The target is the 23S rRNA (guanosine-2'-O-)-methyltransferase RlmB from Ralstonia nicotianae.

Target sequence: MSKSKLLIGFHAVTARLRHDARSIDEIYFEANRRDRRMQDFLKAAEAAGVRMIPADNERLRGIAGTDRHQGVVAKAEALSLALNLDELLDGIEGPPLLLVLDGVTDPHNLGACLRVADAAGAHAVIAPKDRSVGINTTVAKVASGAAETVPYITVTNLARTLRELQQRGVWVIGTADEAEQDLYRADFKGPIALVMGAEGEGMRRLTRETCDTLVSIPMAGSVESLNVSVASGVCLFEAVRQRSVVPAK

Starting minibinder sequence: MTRRERRFLASLPTEEEAEAYFEGALSQLRFLADRGEFKRFEKAYRRYREFLSAFKRYKLEKERQ

Computed backbone of the complex, before any changes:
């Protein structure tokens, strides 16, 4: 039933080792490479009990389909991308921290948002199917392993999903340039979903109206908005700061 | 008990987490009131009252078991 997937390079394979080593079938590694990065990786993989297969560069290229493999390629189960909201929330220990993207269709922006979400310890990224982009190779590359560890849930109706989150006790906090109170005055310690809109246009009207609270990022200069991934990072890491513990890797 | 109340209670596995939720909710309501967001305040306050009432009933029923 599980689909098989290739993980290429140190970052992708290391991320999977940390997240779910049991999902890795085997790791191919460049046998004659003895630098410290390879030694540290092999020690971690061995400690996790994953099957290790030495290979030369030509074999690694054949398996990976690229020369850009850094000497490490893993065959692993494809992680499920079809988490539903109830399963996600039921599996979270402690207060949820969710990132919601309304209108992020650029693969580079999605990949960067996933990377930030992973770094901040966000439990998932949620987006509407009709104003999003799927996990393609560009997204996966930019996310630097985060696409393998952070659930990305696309939904048919974003406003309805936000209301379902509210019914589960999750506060929905949107960002809007015109909001009069900055994010630093909001309470991010409880169960929250942070909603980001597209650059320029922001969130759709119904999404904005569904939010419990709107906040702004204070801007000192003449720029009217930030890139969505930068804004996501500012908001997510303020939540991390308020929760008092930066998630450990 | 409404469907909304049941879904809410299912998401609060401990009394400590429930108390933290309600303390946080009051902080959010104060934030809305201070900004003059009265429509958002009313909607959130109604939800807060429903959940608090449901939690108090749930707690009483649990103590009788």
């Amino acid at each position: 039933m599980s689909k098989s997937k290739l993980l290429i390079g140190f970052h992708a394979v290391t991320a999977r080792l940390r997240h779910d080593a049991r999902s890795i079938d085997e790791i191919y590694f460049e046998a004659n490479r003895r630098d410290r990065r390879m030694q540290d990786f092999l020690k971690a993989a061995e400690a996790a009990g994953v099957r290790m297969i030495p290979a030369d560069n030509e074999r690694l290229r054949g398996i990976a389909g690229t020369d850009r493999h850094q000497g490490v390629v893993a065959k692993a189960e494809a992680l499920s991308l079809a988490l539903n909201l109830d399963e996600l929330l039921d599996g979270i220990e402690g207060p949820p921290l969710l990132l919601v993207l309304d209108g992020v269709t650029d693969p580079h922006n999605l990949g960067a948002c996933l990377r930030v979400a992973d770094a901040a310890g966000a439990h998932a990224v949620i987006a509407p199917k009709d104003r999003s982009v799927g996990i393609n190779t560009t997204v996966a590359k930019v996310a630097s392993g985060a696409a393998e560890t952070v659930p990305y849930i696309t939904v048919t109706n974003l406003a309805r999903t936000l209301r379902e989150l509210q019914q589960r006790g999750v506060w929905v906090i949107g960002t809007a340039d015109e909001a009069e109170q900055d994010l630093y005055r909001a309470d991010f310690k409880g169960p929250i979903a942070l909603v980001m809109g597209a650059e320029g246009e922001g969130m759709r009207r119904l999404t904005r109206e569904t939010c419990d609270t709107l906040v702004s990022i204070p801007m000192a200069g003449s720029v009217e908005s930030l890139n969505v991934s930068v804004a996501s990072g500012v908001c997510l890491f303020e939540a991390v700061r308020q929760r008092s513990v930066v998630p450990a890797k | 008990m409404t469907r909304r109340e049941r879904r809410f209670l299912a998401s609060l596995p401990t009394e400590e987490e429930a108390e933290a939720y309600f303390e946080g909710a009051l902080s959010q309501l104060r934030f809305l009131a201070d900004r003059g967001e009265f429509k958002r305040f009313e909607k959130a306050y109604r939800r807060y009252r429903e959940f608090l009432s449901a939690f108090k009933r749930y707690k009483l029923e649990k103590e009788r078991q």

However believable they seem, all structures and binding outcomes here are computed, not measured.

With E17N, R35S and R47H in the binder, is binding tightened or loosened?

Prediction: Loosened, by the look of it. Binder R35 originally hydrogen-bonds to the backbone of target L214, and R47 forms a salt bridge with target D212. Shorter side chains may fail to reach, but the mutant cannot be placed reliably, so the cause stays open. The start remains the running best.

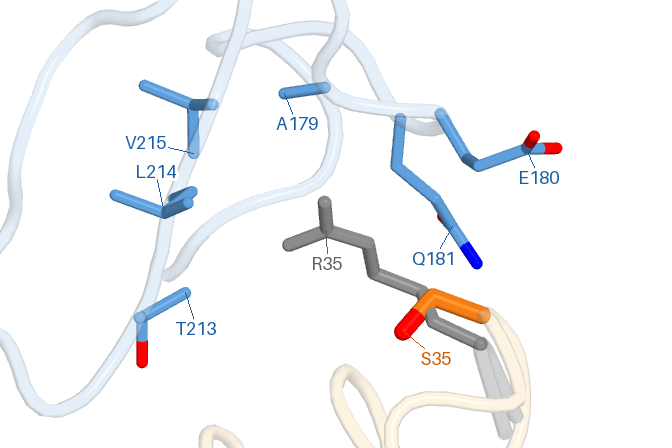
R35S near target Q181 and L214, with the old side chain gray, the new one orange and target residues blue. Each close-up shows one of several predicted models, with close polar atoms joined by dashes; a bond that most other predictions lack is treated as absent in the text.

What happens to binding if we go with R4Y, P13K and G24F?

Prediction: It improves greatly. Where glycine offered no side chain, F24 lies against target W171 and the stretch from D187 to I192, plausibly filling an empty space. Y4 keeps arginine's contact with target Q167 and adds E164 and R168, while K13 makes no lasting contact. The three swaps are carried forward together as the running best.

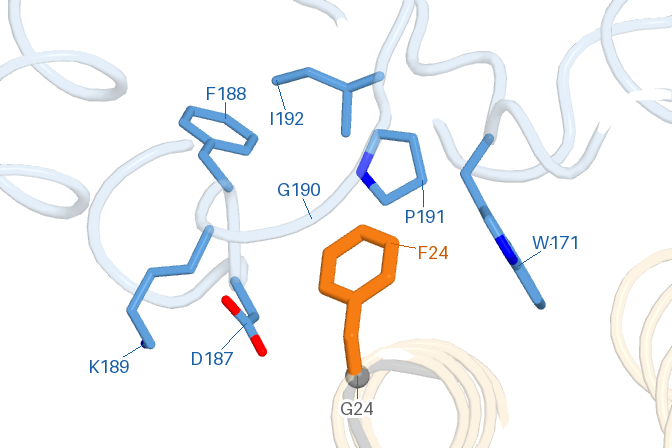
G24F beside target W171 and D187 through I192.

Could R7D, F24Y, S27R and F51Q cost the binder some of its grip?

Prediction: No, the grip stays about as before. Y24 covers nearly the same patch as phenylalanine, R27 pairs with target D187, and Q51 hydrogen-bonds to the backbone of target Q166. D7 gives up salt bridges to target D86 and D90. Gains and losses may cancel, and the mutant is set aside.

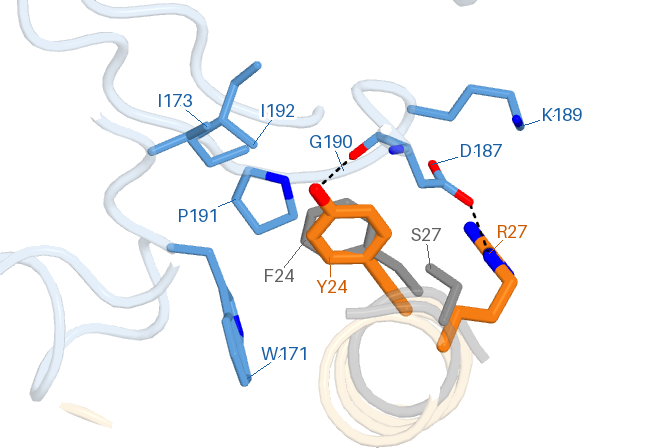
F24Y and S27R with target W171, D187 and P191.

Quick sanity check on Y4H, Q28R and R35Q: gain, loss, or wash?

Prediction: Loss. H4 keeps tyrosine's partners, and R28 adds contacts with target I173 and T213, but Q35 lacks the salt bridge that R35 makes to target E180 in the running best. Binder L32 also leaves target T213, perhaps crowded by the longer R28, though no swap can be singled out.

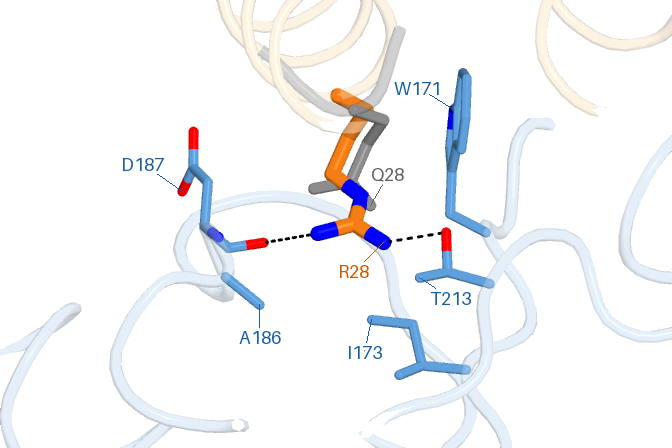
Q28R among target W171, I173, D187 and T213.

Does R7F alone tighten or loosen binding?

Prediction: Seemingly neither. The binder's first helix loses its salt bridges to target D86 and D90, and the new ring only grazes target R168. Those charge pairs apparently add little, as is common where water competes for them.

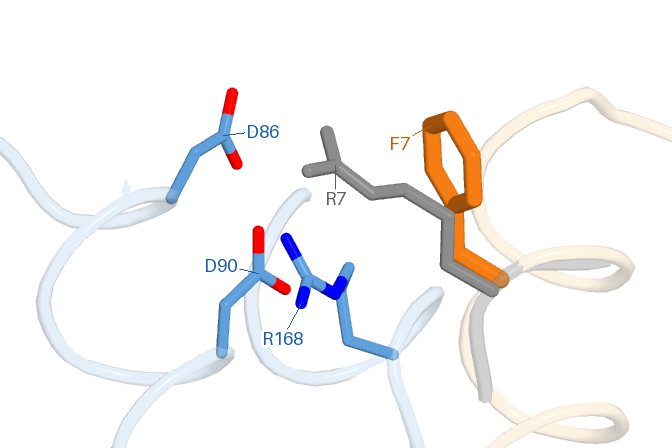
R7F near target D86, D90 and R168.

What becomes of binding with R40Y?

Prediction: It gets weaker. From the binder's third helix, R40 hydrogen-bonds to the target backbone at R208 and C211 and rests against L214. Tyrosine keeps the bond to target R208 but merely leans on C211 and D212. A flexible, positive donor probably suits these backbone oxygens better than a hydroxyl on a rigid ring.

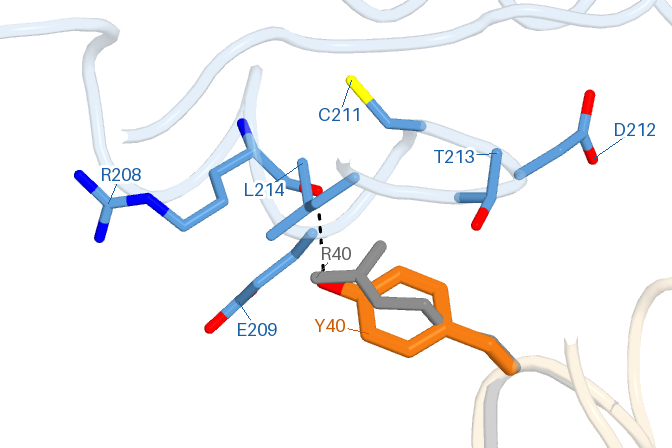
R40Y beside target R208, C211, D212 and L214.

Could F24R, S27N, R35A and F51I weaken the binder's hold?

Prediction: Yes, the hold loosens. R24 gains a salt bridge to target D187 but abandons W171, F188, P191 and I192. N27 behaves like serine, A35 loses target E180, and I51 hardly reaches the target. Lost nonpolar packing at position 24 is a plausible contributor.

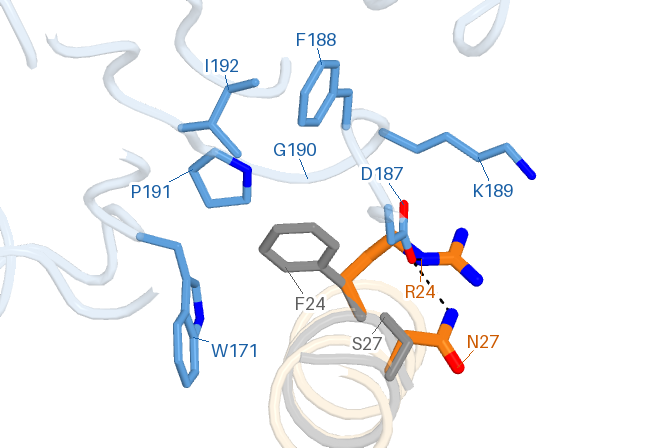
F24R and S27N with target W171, D187 and K189.

Is F24N by itself a gain, a loss, or a wash?

Prediction: Loss. Asparagine hydrogen-bonds to target D187 and touches G190, leaving the rest of the ring's patch uncovered. Binder Y21 also loses its hydrogen bond to target W171. This lone swap shows that F24 matters in the model, probably because a small amide cannot replace a broad nonpolar face.

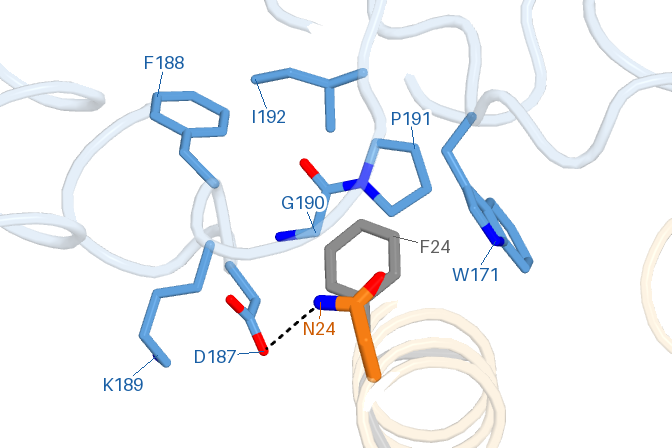
F24N near target W171, D187 and G190.

With Y4L, R7F, F24I and F31Q, is binding tightened or loosened?

Prediction: Greatly loosened, it appears. I24 is nonpolar but retains only target W171, D187 and G190, which suggests that size and shape count too. L4 keeps only target Q167, F7 drops its salt bridges, and Q31 trades packing for hydrogen bonds to target Q181 and R185. Several losses may be adding up.

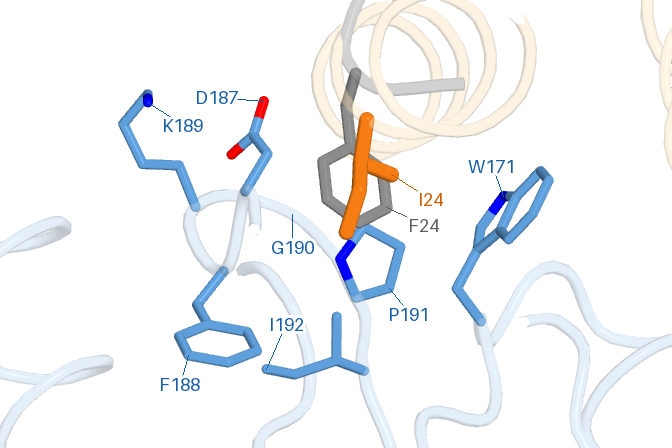
F24I beside target W171 and D187 through I192.

What happens if we go with R3E, R35S and R40K?

Prediction: Nothing really; binding is roughly unchanged. E3 and S35 surrender salt bridges to target D86 and E180, respectively. K40 hydrogen-bonds to the target backbone at R208, E209 and C211 and still lies against L214, so lysine seems able to do arginine's job.

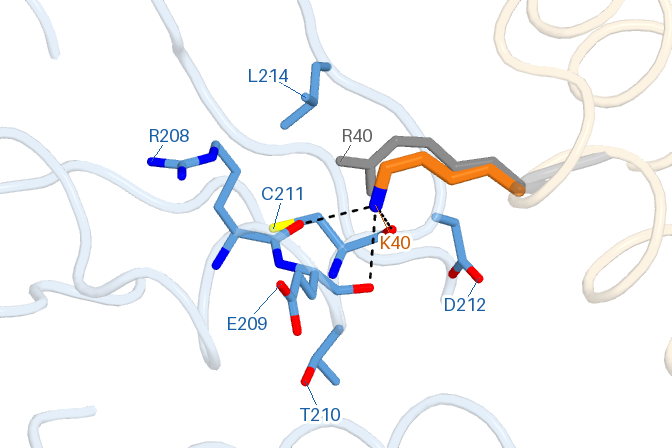
R40K with target R208, E209, C211 and L214.

Could F8Y, Y21M and Q28H cost the binder some grip?

Prediction: Yes, the grip loosens sharply. The ring at binder position 8 moves from target R168 and G169 to P191, and binder Y4 leaves its former partners. M21 loses target G169 and the hydrogen bond to W171, while H28 preserves glutamine's contacts. A displaced first helix may be part of the cost.

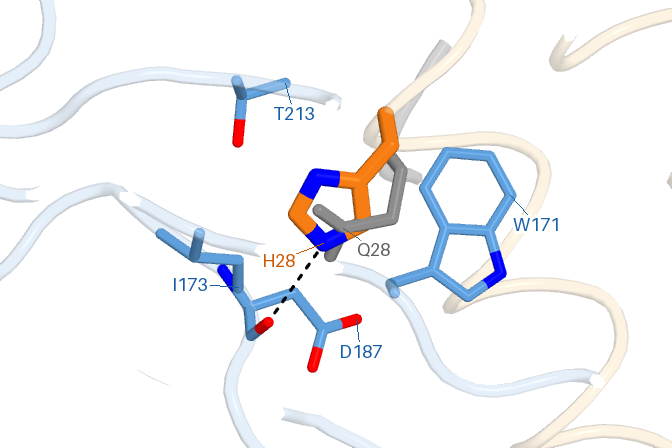
Q28H among target W171, I173, D187 and T213.

A quick check on the charge reversal R7E: gain, loss, or wash?

Prediction: Wash. Arginine pairs with target D86 and D90 but sits near the positive R168. Glutamate pairs with target R168 instead. This mixed patch apparently accommodates either charge.

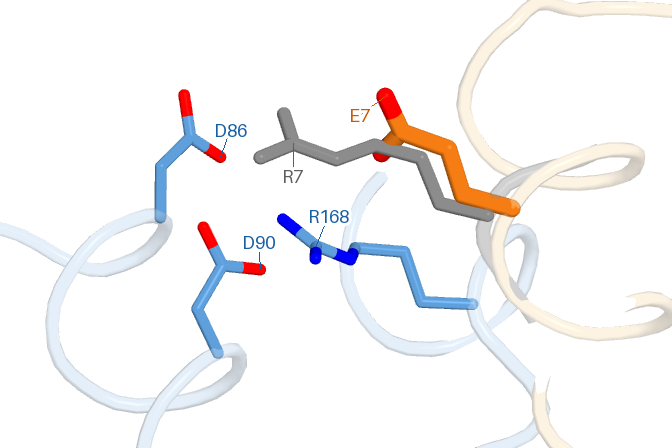
R7E near target D86, D90 and R168.

With R35A alone, is binding tighter or looser?

Prediction: Neither, by the look of it. Alanine loses the salt bridge to target E180 and still touches Q181. The long side chain seems dispensable, which points suspicion toward the accompanying swaps in earlier losing mutants that changed it.

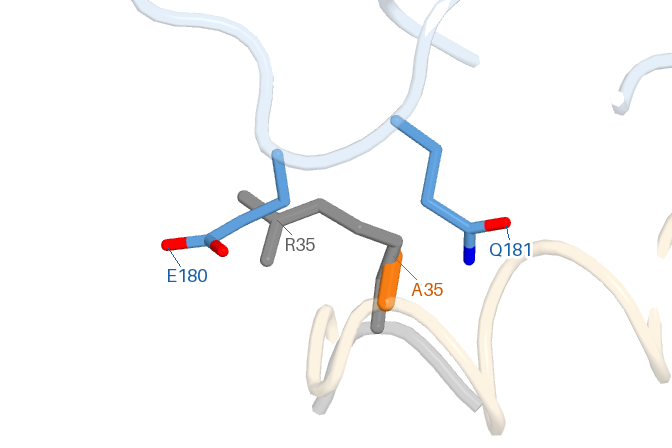
R35A beside target E180 and Q181.

How does binding respond to T2D?

Prediction: It is roughly unchanged. Threonine and aspartate both just brush target Q167 from the loop at the binder's beginning, probably too peripheral a contact to matter.

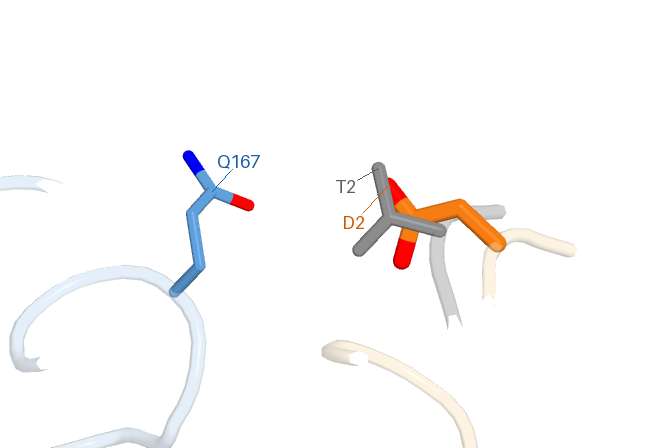
T2D near target Q167.

Might R7N, F8Y and Q28Y reduce the binder's grip?

Prediction: Yes, by a lot. In the running best, F8 lies against target R168 and G169, while Q28 rests on target W171 and hydrogen-bonds to the D187 backbone. Tyrosines may overfill these places, but the mutant has no trustworthy modelled position to confirm that.

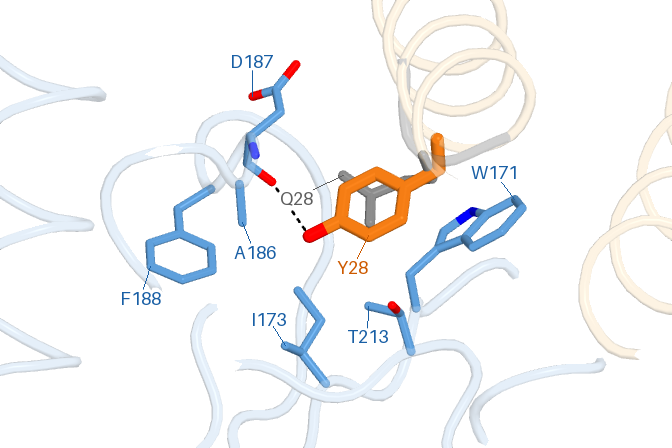
Q28Y with target W171, I173 and D187.

And F51Q on its own: gain, loss, or wash?

Prediction: Gain. Phenylalanine in the third helix sits against target Q167 and G169, whereas glutamine hydrogen-bonds to the backbone of target Q166. An amide probably suits this polar edge better. The same swap appeared earlier in a neutral mutant, where its companions may have masked the benefit. F51Q joins the running best.

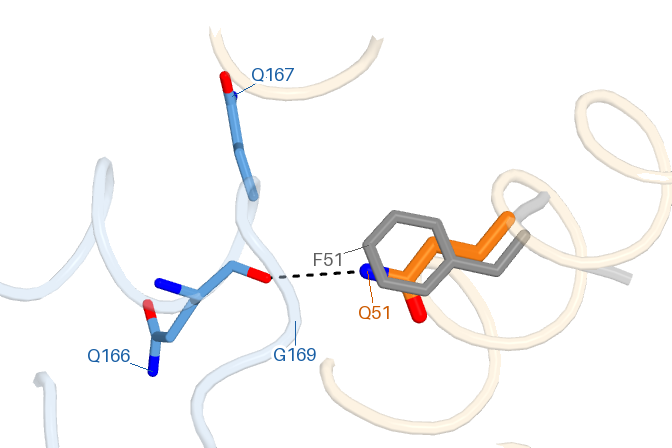
F51Q beside target Q166, Q167 and G169.

With L9A, F31K, D34E and K43R, is binding tightened or loosened?

Prediction: Tightened, by the look of it. Where lysine scarcely reached target E209, R43 hydrogen-bonds to the target backbone at E209 and C211. K31 exchanges broad packing for a backbone hydrogen bond to target R185. Positions 9 and 34 make no persistent contact before or after. The new bonds may explain the gain, though none is tested alone, and all four swaps enter the running best.

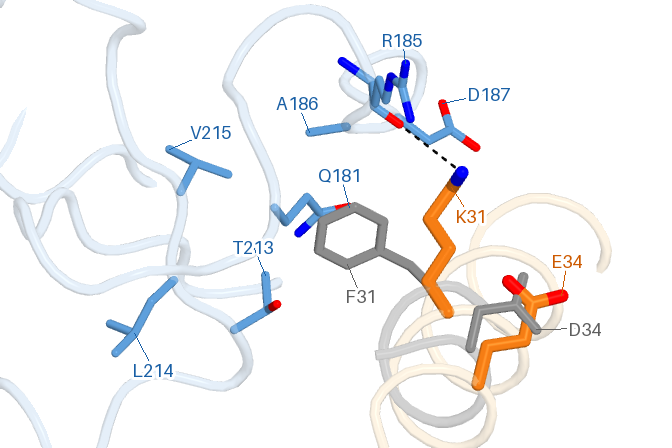
F31K and D34E with target Q181, R185 and T213.

What happens to binding with L29I, R35H and R43K?

Prediction: Nothing much. I29 touches target W171 as leucine did, and H35 rests on target E180 and Q181 without arginine's hydrogen bonds. K43 gives up the backbone bonds just described, which cautions against crediting the previous gain to R43 alone. The running best stands.

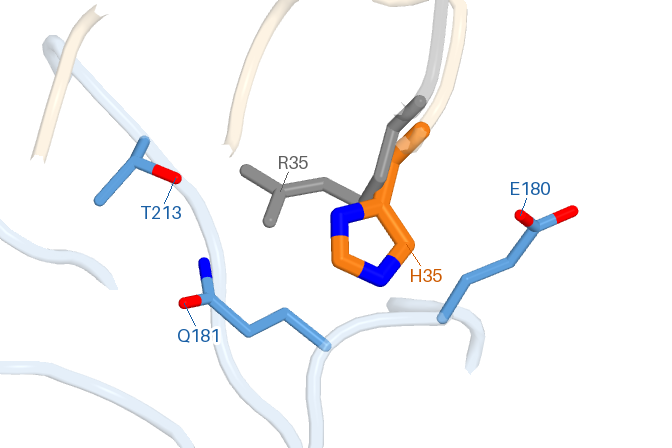
R35H near target E180, Q181 and T213.

Could Y21H, Q28H and R47Y cost the binder some of its hold?

Prediction: Yes, a great deal. Binder Y21 and Q28 both lie against target W171, and R47 links to target Q166 and D212. Disturbing them together may undermine the second and third helices' footing, but the mutant's placement is too uncertain for its contacts to explain the result.

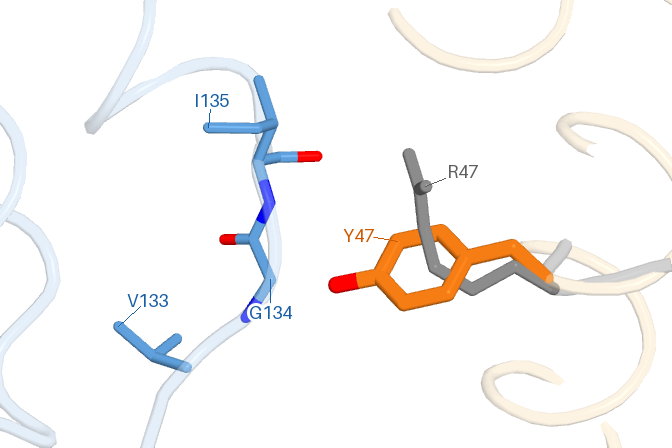
R47Y near target V133, G134 and I135, with the old binder laid onto the new pose.

The best design overall carries R4Y, L9A, P13K, G24F, F31K, D34E, K43R and F51Q. It is predicted to bind far better than the start, with a confidently modelled interface.

Final sequence: MTRYERRFAASLKTEEEAEAYFEFALSQLRKLAERGEFKRFERAYRRYREQLSAFKRYKLEKERQ

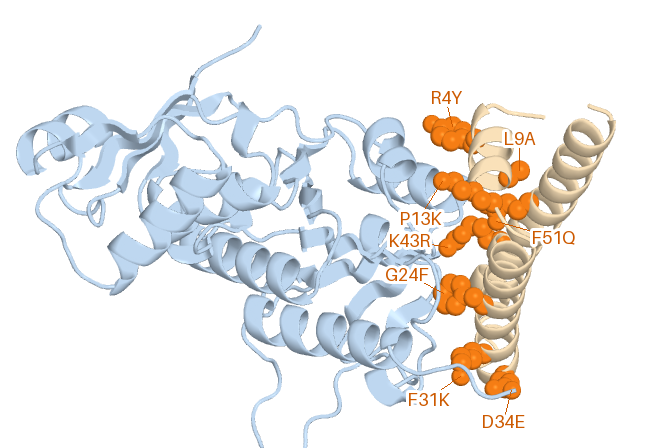
The final complex, with the target pale blue, the binder pale orange and side chains that differ from the start as orange spheres.

The predictions favor an aromatic ring at binder position 24, spread over target W171 and D187 through I192. Phenylalanine serves and tyrosine appears tolerated, whereas asparagine loses ground, as do mutants containing arginine or isoleucine there. They also favor keeping binder Y4, F8, Y21 and Q28 against the target surface from E164 to W171, and R47 paired with target D212. Every mutant replacing one of these fares worse, although none isolates a single swap.

Around that center, the predictions favor hydrogen-bond donors for the target's backbone: glutamine over phenylalanine at binder position 51, and arginine or probably lysine, but not tyrosine, at 40. Binder K31 and R43 fit this theme, with support only as part of a group. Salt bridges from binder positions 3, 7 and 35 look optional, so the thing to avoid is giving up central packing or well-placed backbone bonds for another surface charge pair.